Engineer: The target is the protein YffB: MLLTVFGIPNCDTVKKARRWLDERGVAYRFHDVRKDGLDAARLQGWIDAVGWEKLLNKAGTTFRKLPEAQKEGLDAAAAKALMLEQPAMIRRPVVEAGGEISVGFSAADWQARFAA

The starting binder is a nanobody: QVQLVESGGRLVQTGGSLRLSCAASGDLSSIKAMGWFRQAPGKEREFVAAIEWNSGNTYYADSVAGRFTISRDNAKNTVALQMNSLKPEDTAIYYCAALTGFLLVLIVKYWGQGTQVTVSS

In silico complex, binder last:
Amino acid sequence: MLLTVFGIPNCDTVKKARRWLDERGVAYRFHDVRKDGLDAARLQGWIDAVGWEKLLNKAGTTFRKLPEAQKEGLDAAAAKALMLEQPAMIRRPVVEAGGEISVGFSAADWQARFAA
Amino acid sequence: QVQLVESGGRLVQTGGSLRLSCAASGDLSSIKAMGWFRQAPGKEREFVAAIEWNSGNTYYADSVAGRFTISRDNAKNTVALQMNSLKPEDTAIYYCAALTGFLLVLIVKYWGQGTQVTVSS
């Protein structure tokens, strides 16, 4: 089946991930979450699969610029709202492979999942 | 062992339509899908569309969804790409690809030589 890679195309980690796939001939389509948005039901499905803590990128500048009140006491609903409002807060890339979701790029993990 | 021959690329006006065709020959026993990729000047090759050989399931890049339609003729081992509402950003070399299955993914095993599509403003 065809992979879908979600992210922001000029992000260094996303570029490394796409190069990794390209070098191995793995076919995928790319979805730019900033340009084309992200469906709320799809994001909820990701949260259900891996948890909001794995998805919310607290290390990025977009999150760190938030008011302190918004950064403390987060739960799944608040994290989802933040990520829908500003998709740049979603850790990237996210890859859908059928019913499976991976978050971030790890060559070792991707070798096990997507290559021989 | 598989040869892919594209045809149909040409110059068209913005808003126009074009149909690409790809004929496959040789040993297709390992091929699970066929599709199209494109490479615009100065850019990396990118996915456009694919169709699974047996199920007929189709996949489209976001940039072409609703404008392009992929189809197949299994009797002739061909795949076609109907391109409507063409835009200058669709200008590229379009490559036919034959894909094999591995685990949960599709891997491009064979490439065609490419056919040029140019969309003028």

Where does it sit?

Analyst: On a site spanning the target's N-terminus, the stretch from R24 to H31, and the C-terminus. Everything said here about binding comes from computed structures, not measurements. Numbering is sequential along each chain, with no antibody scheme.

In the nanobody's CDR3, L104, L106 and V108 make backbone hydrogen bonds to target M1, A27 and G25, respectively. Its V105 packs against target L3, V26 and F114. Framework F47 and CDR2 Y59 meet target L2, while framework D62 forms a salt bridge with target R29.

Engineer: What do L106E and I107Q do?

Analyst: The modelled interface deteriorates sharply, leaving no reliable pose. The original side chains lie against target M1, G25 and V26, a largely nonpolar surface that probably offers little compensation for stripping water from charged or polar groups.

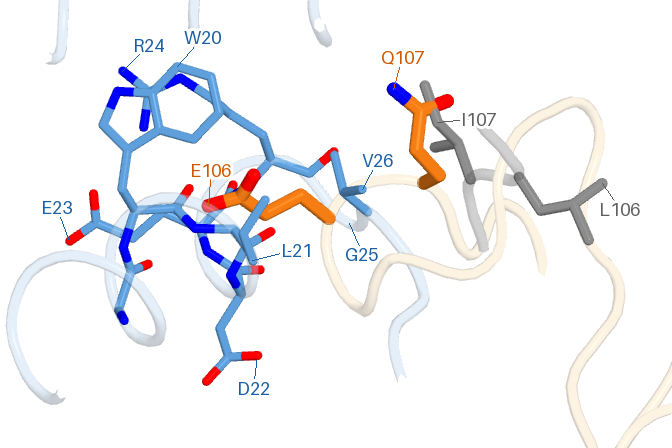
L106E and I107Q laid onto the earlier pose near target R24 to V26, with old side chains gray, new ones orange and target residues blue. In every panel, a dashed line is a polar contact in that particular model; the text follows the consensus of the predictions, so the two can differ.

Engineer: And F102H with V108I?

Analyst: The modelled interface improves, making this the running best. Histidine keeps the packing on target A115 and A116 and adds a hydrogen bond to the A115 backbone, which phenylalanine's ring cannot make. The longer I108 retains its bond to target G25 and reaches A27. Either edit could be responsible.

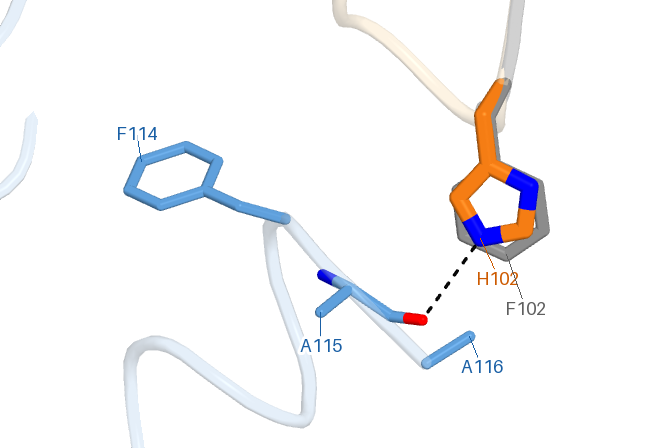
F102H beside target F114, A115 and A116.

Engineer: From there, what about H102R, L104I and L106I?

Analyst: They bring a large deterioration, with no dependable pose. Both leucines make backbone bonds to the target, which isoleucine's branch near the backbone might disturb. The long, charged arginine could also fit poorly against the target's terminal alanines.

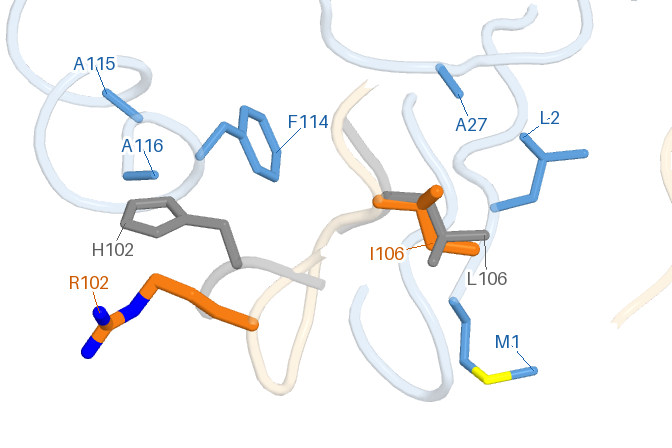
H102R and L106I with target M1, L2, A27 and F114 to A116.

Engineer: How does L99F with I108V fare?

Analyst: The modelled interface deteriorates greatly, and the pose shifts. F99 still touches target A27, but V108 no longer does. The binder's F47 leaves target L2 and R29, and D62 loses its salt bridge. Since the starting design accommodates V108, the bulky F99 is the likelier cause.

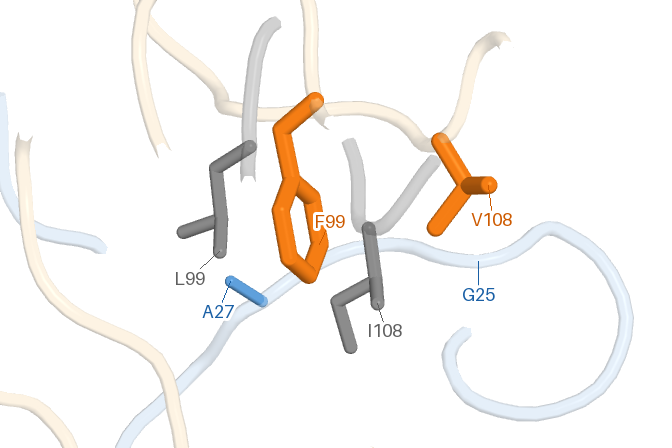
L99F and I108V near target G25 and A27.

Engineer: Take L103N, L106F and I108Q.

Analyst: That design's modelled interface deteriorates. N103 gives up leucine's packing on target F114 and A116 and only grazes the C-terminal region. F106 preserves the main contacts, and Q108 adds hydrogen bonds to the backbone of target G25 and V26. Those bonds may not repay the cost of burying an amide.

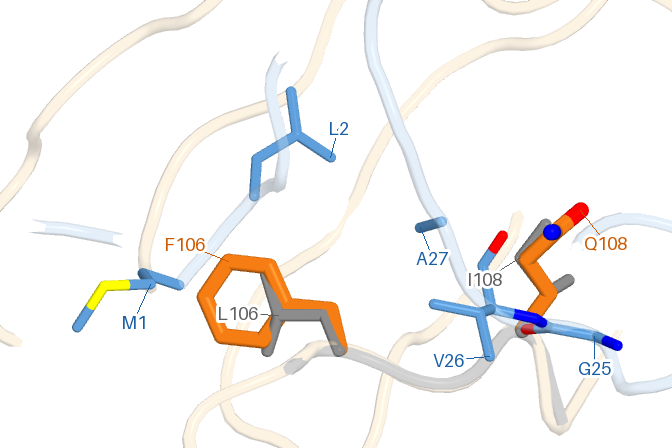
L106F and I108Q with target M1, L2 and G25 to A27.

Engineer: What happens with E52I, L99V and I107L?

Analyst: A steep deterioration follows, and the placement becomes uncertain. In the running best, E52 only brushes target M1 and L2, L99 rests on A27, and I107 covers G25 and V26. These contacts don't reveal which edit does the damage.

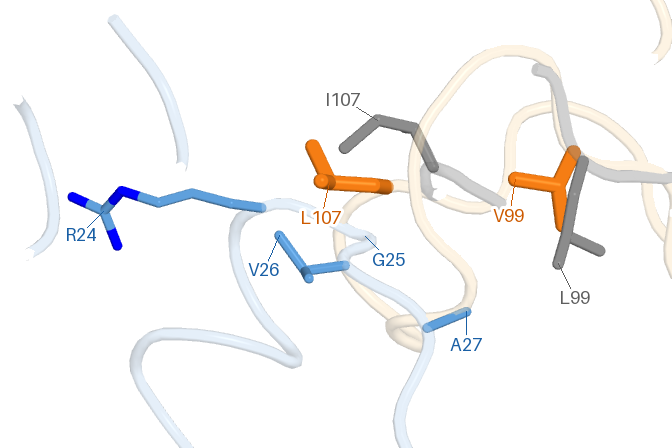
I107L and L99V laid onto the earlier pose near target R24 to A27.

Engineer: Suppose the edits are H102Y, L106V and I108N.

Analyst: The modelled interface deteriorates severely, with no trustworthy pose. Shorter valine may cover target M1 and L2 less well, while asparagine puts a polar group where isoleucine meets A27. Tyrosine also replaces the ring that bonds to target A115.

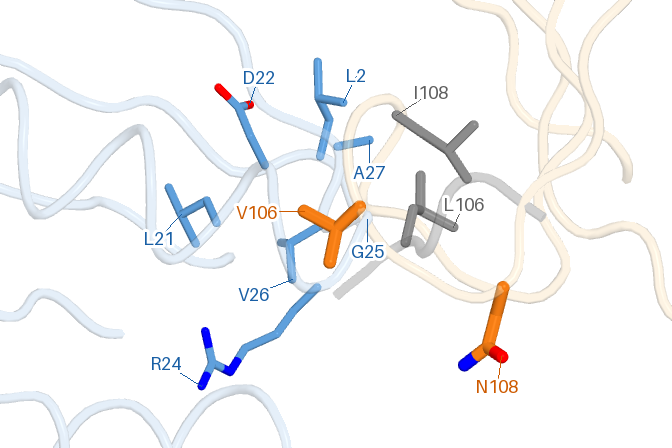
L106V and I108N laid onto the earlier pose near target L2 and G25 to A27.

Engineer: And Y59M, L99I and L103I?

Analyst: The deterioration is large, and no clear pose emerges. The original residues pack on target L2, A27 and the C-terminus, respectively. All the replacements are hydrophobic, so shape or loop conformation may matter more than greasiness here.

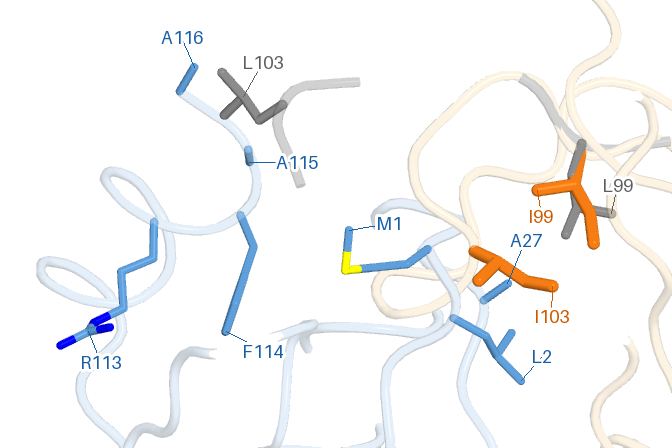
L99I and L103I laid onto the earlier pose near target A27 and R113 to A116.

Engineer: What about Y59W, L99M and L103G?

Analyst: With these the modelled interface improves, giving a new running best. W59 still packs on target L2, but M99 only skims A27, G103 makes no lasting contact, and H102 loses its bond to target A115. The contacts don't explain the gain. Glycine might let CDR3 bend more comfortably, but its effect is not isolated.

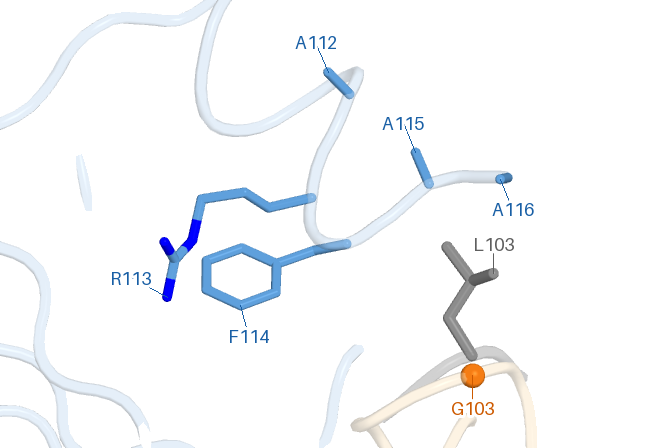
L103G beside target A112 to A116.

Engineer: On that design, what do W53R, N57T and W59Y change?

Analyst: The modelled interface holds about level, so the running best stays. Positions 53 and 57 have no persistent target contact before or after. Tyrosine packs on target L2 as tryptophan does, suggesting either ring serves.

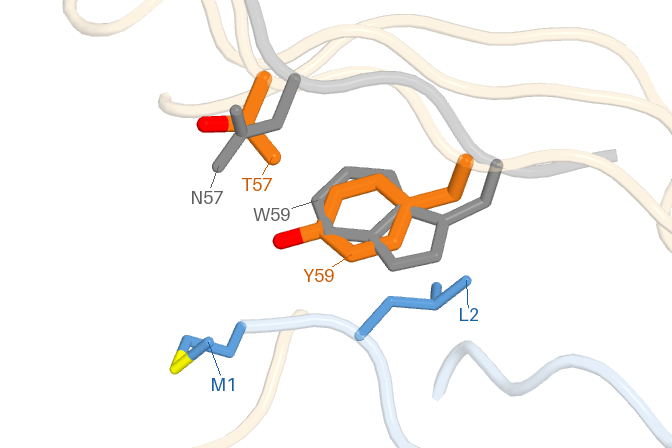
N57T and W59Y near target M1 and L2.

Engineer: How about H102Y, V105T and L106I?

Analyst: Together they make the modelled interface deteriorate. Y102 lacks the hydrogen bond that histidine now makes to the backbone of target A116. T105 bonds to the backbone of target F114, but brings a hydroxyl among hydrophobic side chains. I106 loses both the backbone bond to target M1 and the packing on L2, plausibly loosening that end of the site.

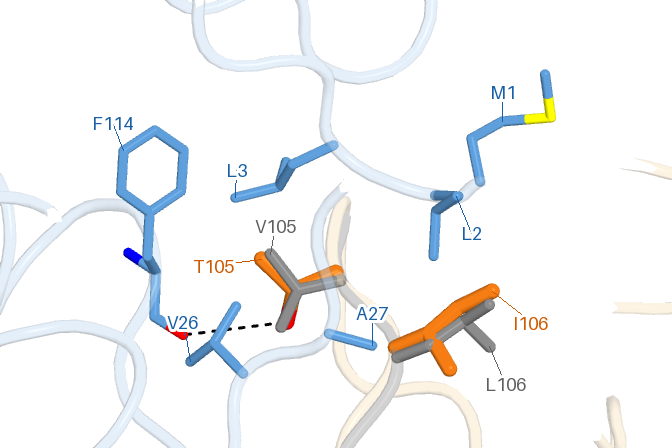
V105T and L106I with target M1 to L3, V26, A27 and F114.

Engineer: What comes of I107L with I108Y?

Analyst: The modelled interface deteriorates heavily, and the pose is unresolved. The two isoleucines lie along target G25 to A27. Tyrosine may be too large to sit there while keeping the backbone bond to G25, though the edits cannot be separated.

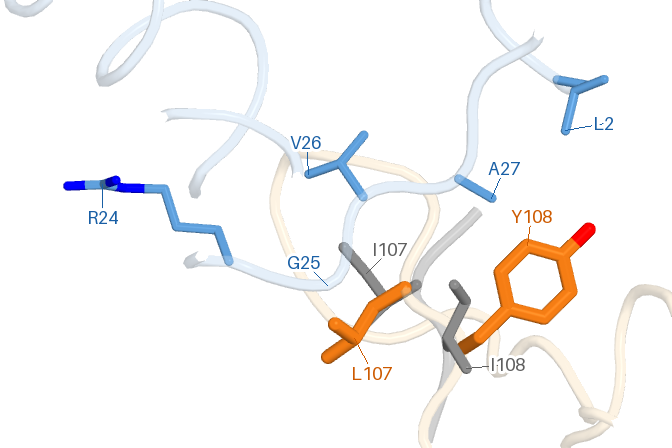
I107L and I108Y laid onto the earlier pose near target R24 to A27.

Engineer: And V105Y with L106R?

Analyst: The result is a deterioration, despite new contacts. Y105 reaches target A97 and hydrogen-bonds to R113, but leaves V26. R106 loses the backbone bond to target M1 and the packing on L2. The additions apparently do not make up for those losses.

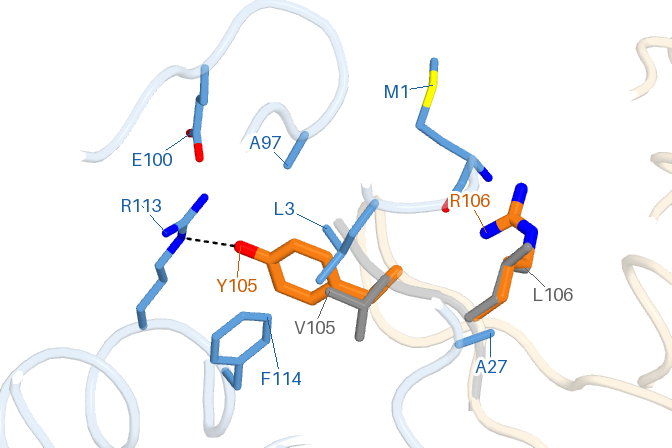
V105Y and L106R with target M1, L3, A27, A97, R113 and F114.

Engineer: What do K32H, G101A and I107L do?

Analyst: The modelled interface improves, and this becomes the running best. Positions 32 and 101 make no consistent target contact in either form, while L107 keeps target V26 and lets go of G25. Elsewhere, the binder's F47 gains packing on target Y28, and D62 eases away from the like-charged target D36. Both shifts also appear in the design that holds level, so the cause is unclear. Leucine at 107 is evidently tolerated in this setting.

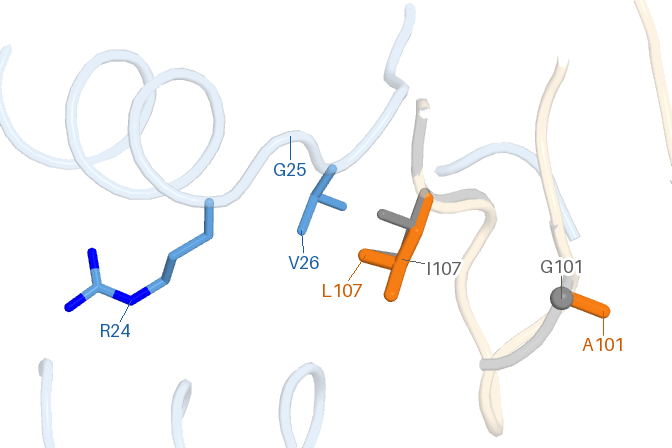
G101A and I107L near target R24 to V26.

Engineer: From that design, what about W59M, L104W and L107T?

Analyst: Here the modelled interface deteriorates. M59 still meets target L2, but W104 loses leucine's backbone bond to M1 and its packing on A97 and E100. T107 trades target V26 for G25. Even the unedited L106 loses its bond to target M1 and its contact with L2, suggesting the loop is displaced.

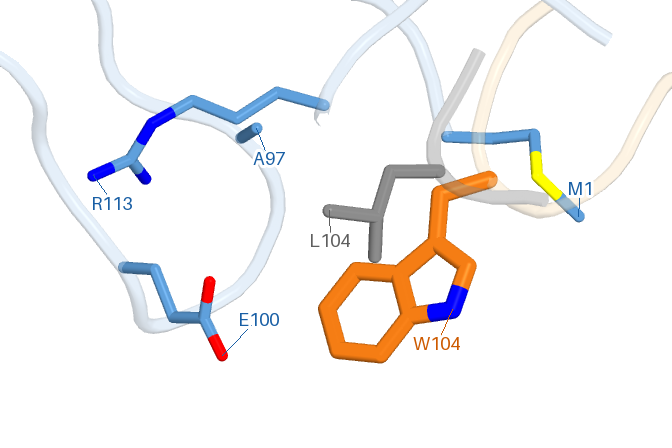
L104W near target M1, A97, E100 and R113.

Engineer: And H102I with L106V?

Analyst: This pair makes the modelled interface deteriorate. I102 packs on target A116 as histidine does. V106 keeps its backbone bond to target A27 but loses the one to M1, along with the packing on L2, making it the likelier cause.

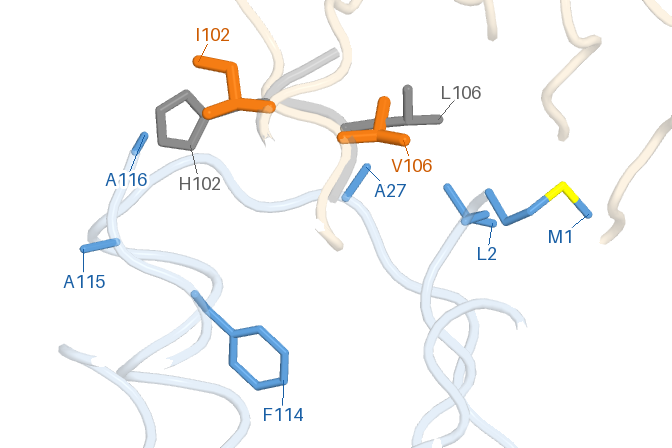
H102I and L106V with target M1, L2, A27 and F114 to A116.

Engineer: Which design is best overall?

Analyst: The one carrying K32H, Y59W, L99M, G101A, F102H, L103G, I107L and V108I. Its modelled interface is confidently placed and greatly improved over the start.

Its sequence is: QVQLVESGGRLVQTGGSLRLSCAASGDLSSIHAMGWFRQAPGKEREFVAAIEWNSGNTWYADSVAGRFTISRDNAKNTVALQMNSLKPEDTAIYYCAAMTAHGLVLLIKYWGQGTQVTVSS

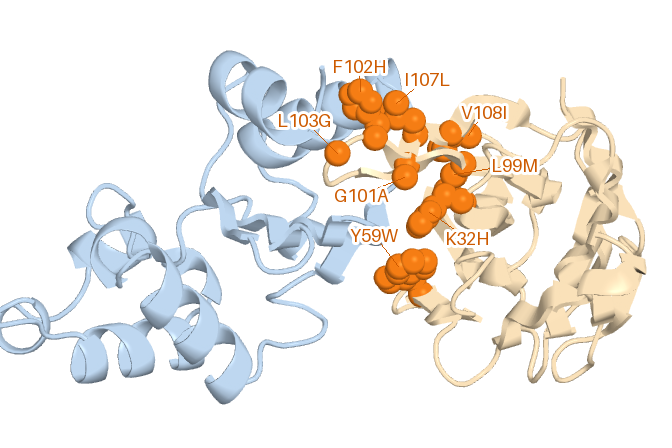
The final complex, with the target pale blue, the binder pale orange and side chains that differ from the start as orange spheres.

Engineer: What does this target want from a binder?

Analyst: The predictions favor a hydrophobic CDR3 stretch whose backbone hydrogen-bonds to target M1, G25 and A27. They favor leucine at 104 and 106, compact valine at 105 against target L3, V26 and F114, leucine or isoleucine at 107, and isoleucine at 108. Histidine suits 102 beside the target's C-terminus, while 103 needs no side-chain contact. Outside CDR3, the favored designs keep F47 and an aromatic residue at 59 against target L2, with D62 paired to target R29.

They disfavor charged, polar or much larger side chains along 104 to 108, even when these add hydrogen bonds, and phenylalanine at 99. Because the edits come in groups, these preferences are inferences. The most consistent is to keep L106, since the modelled interface deteriorates in every design that replaces it.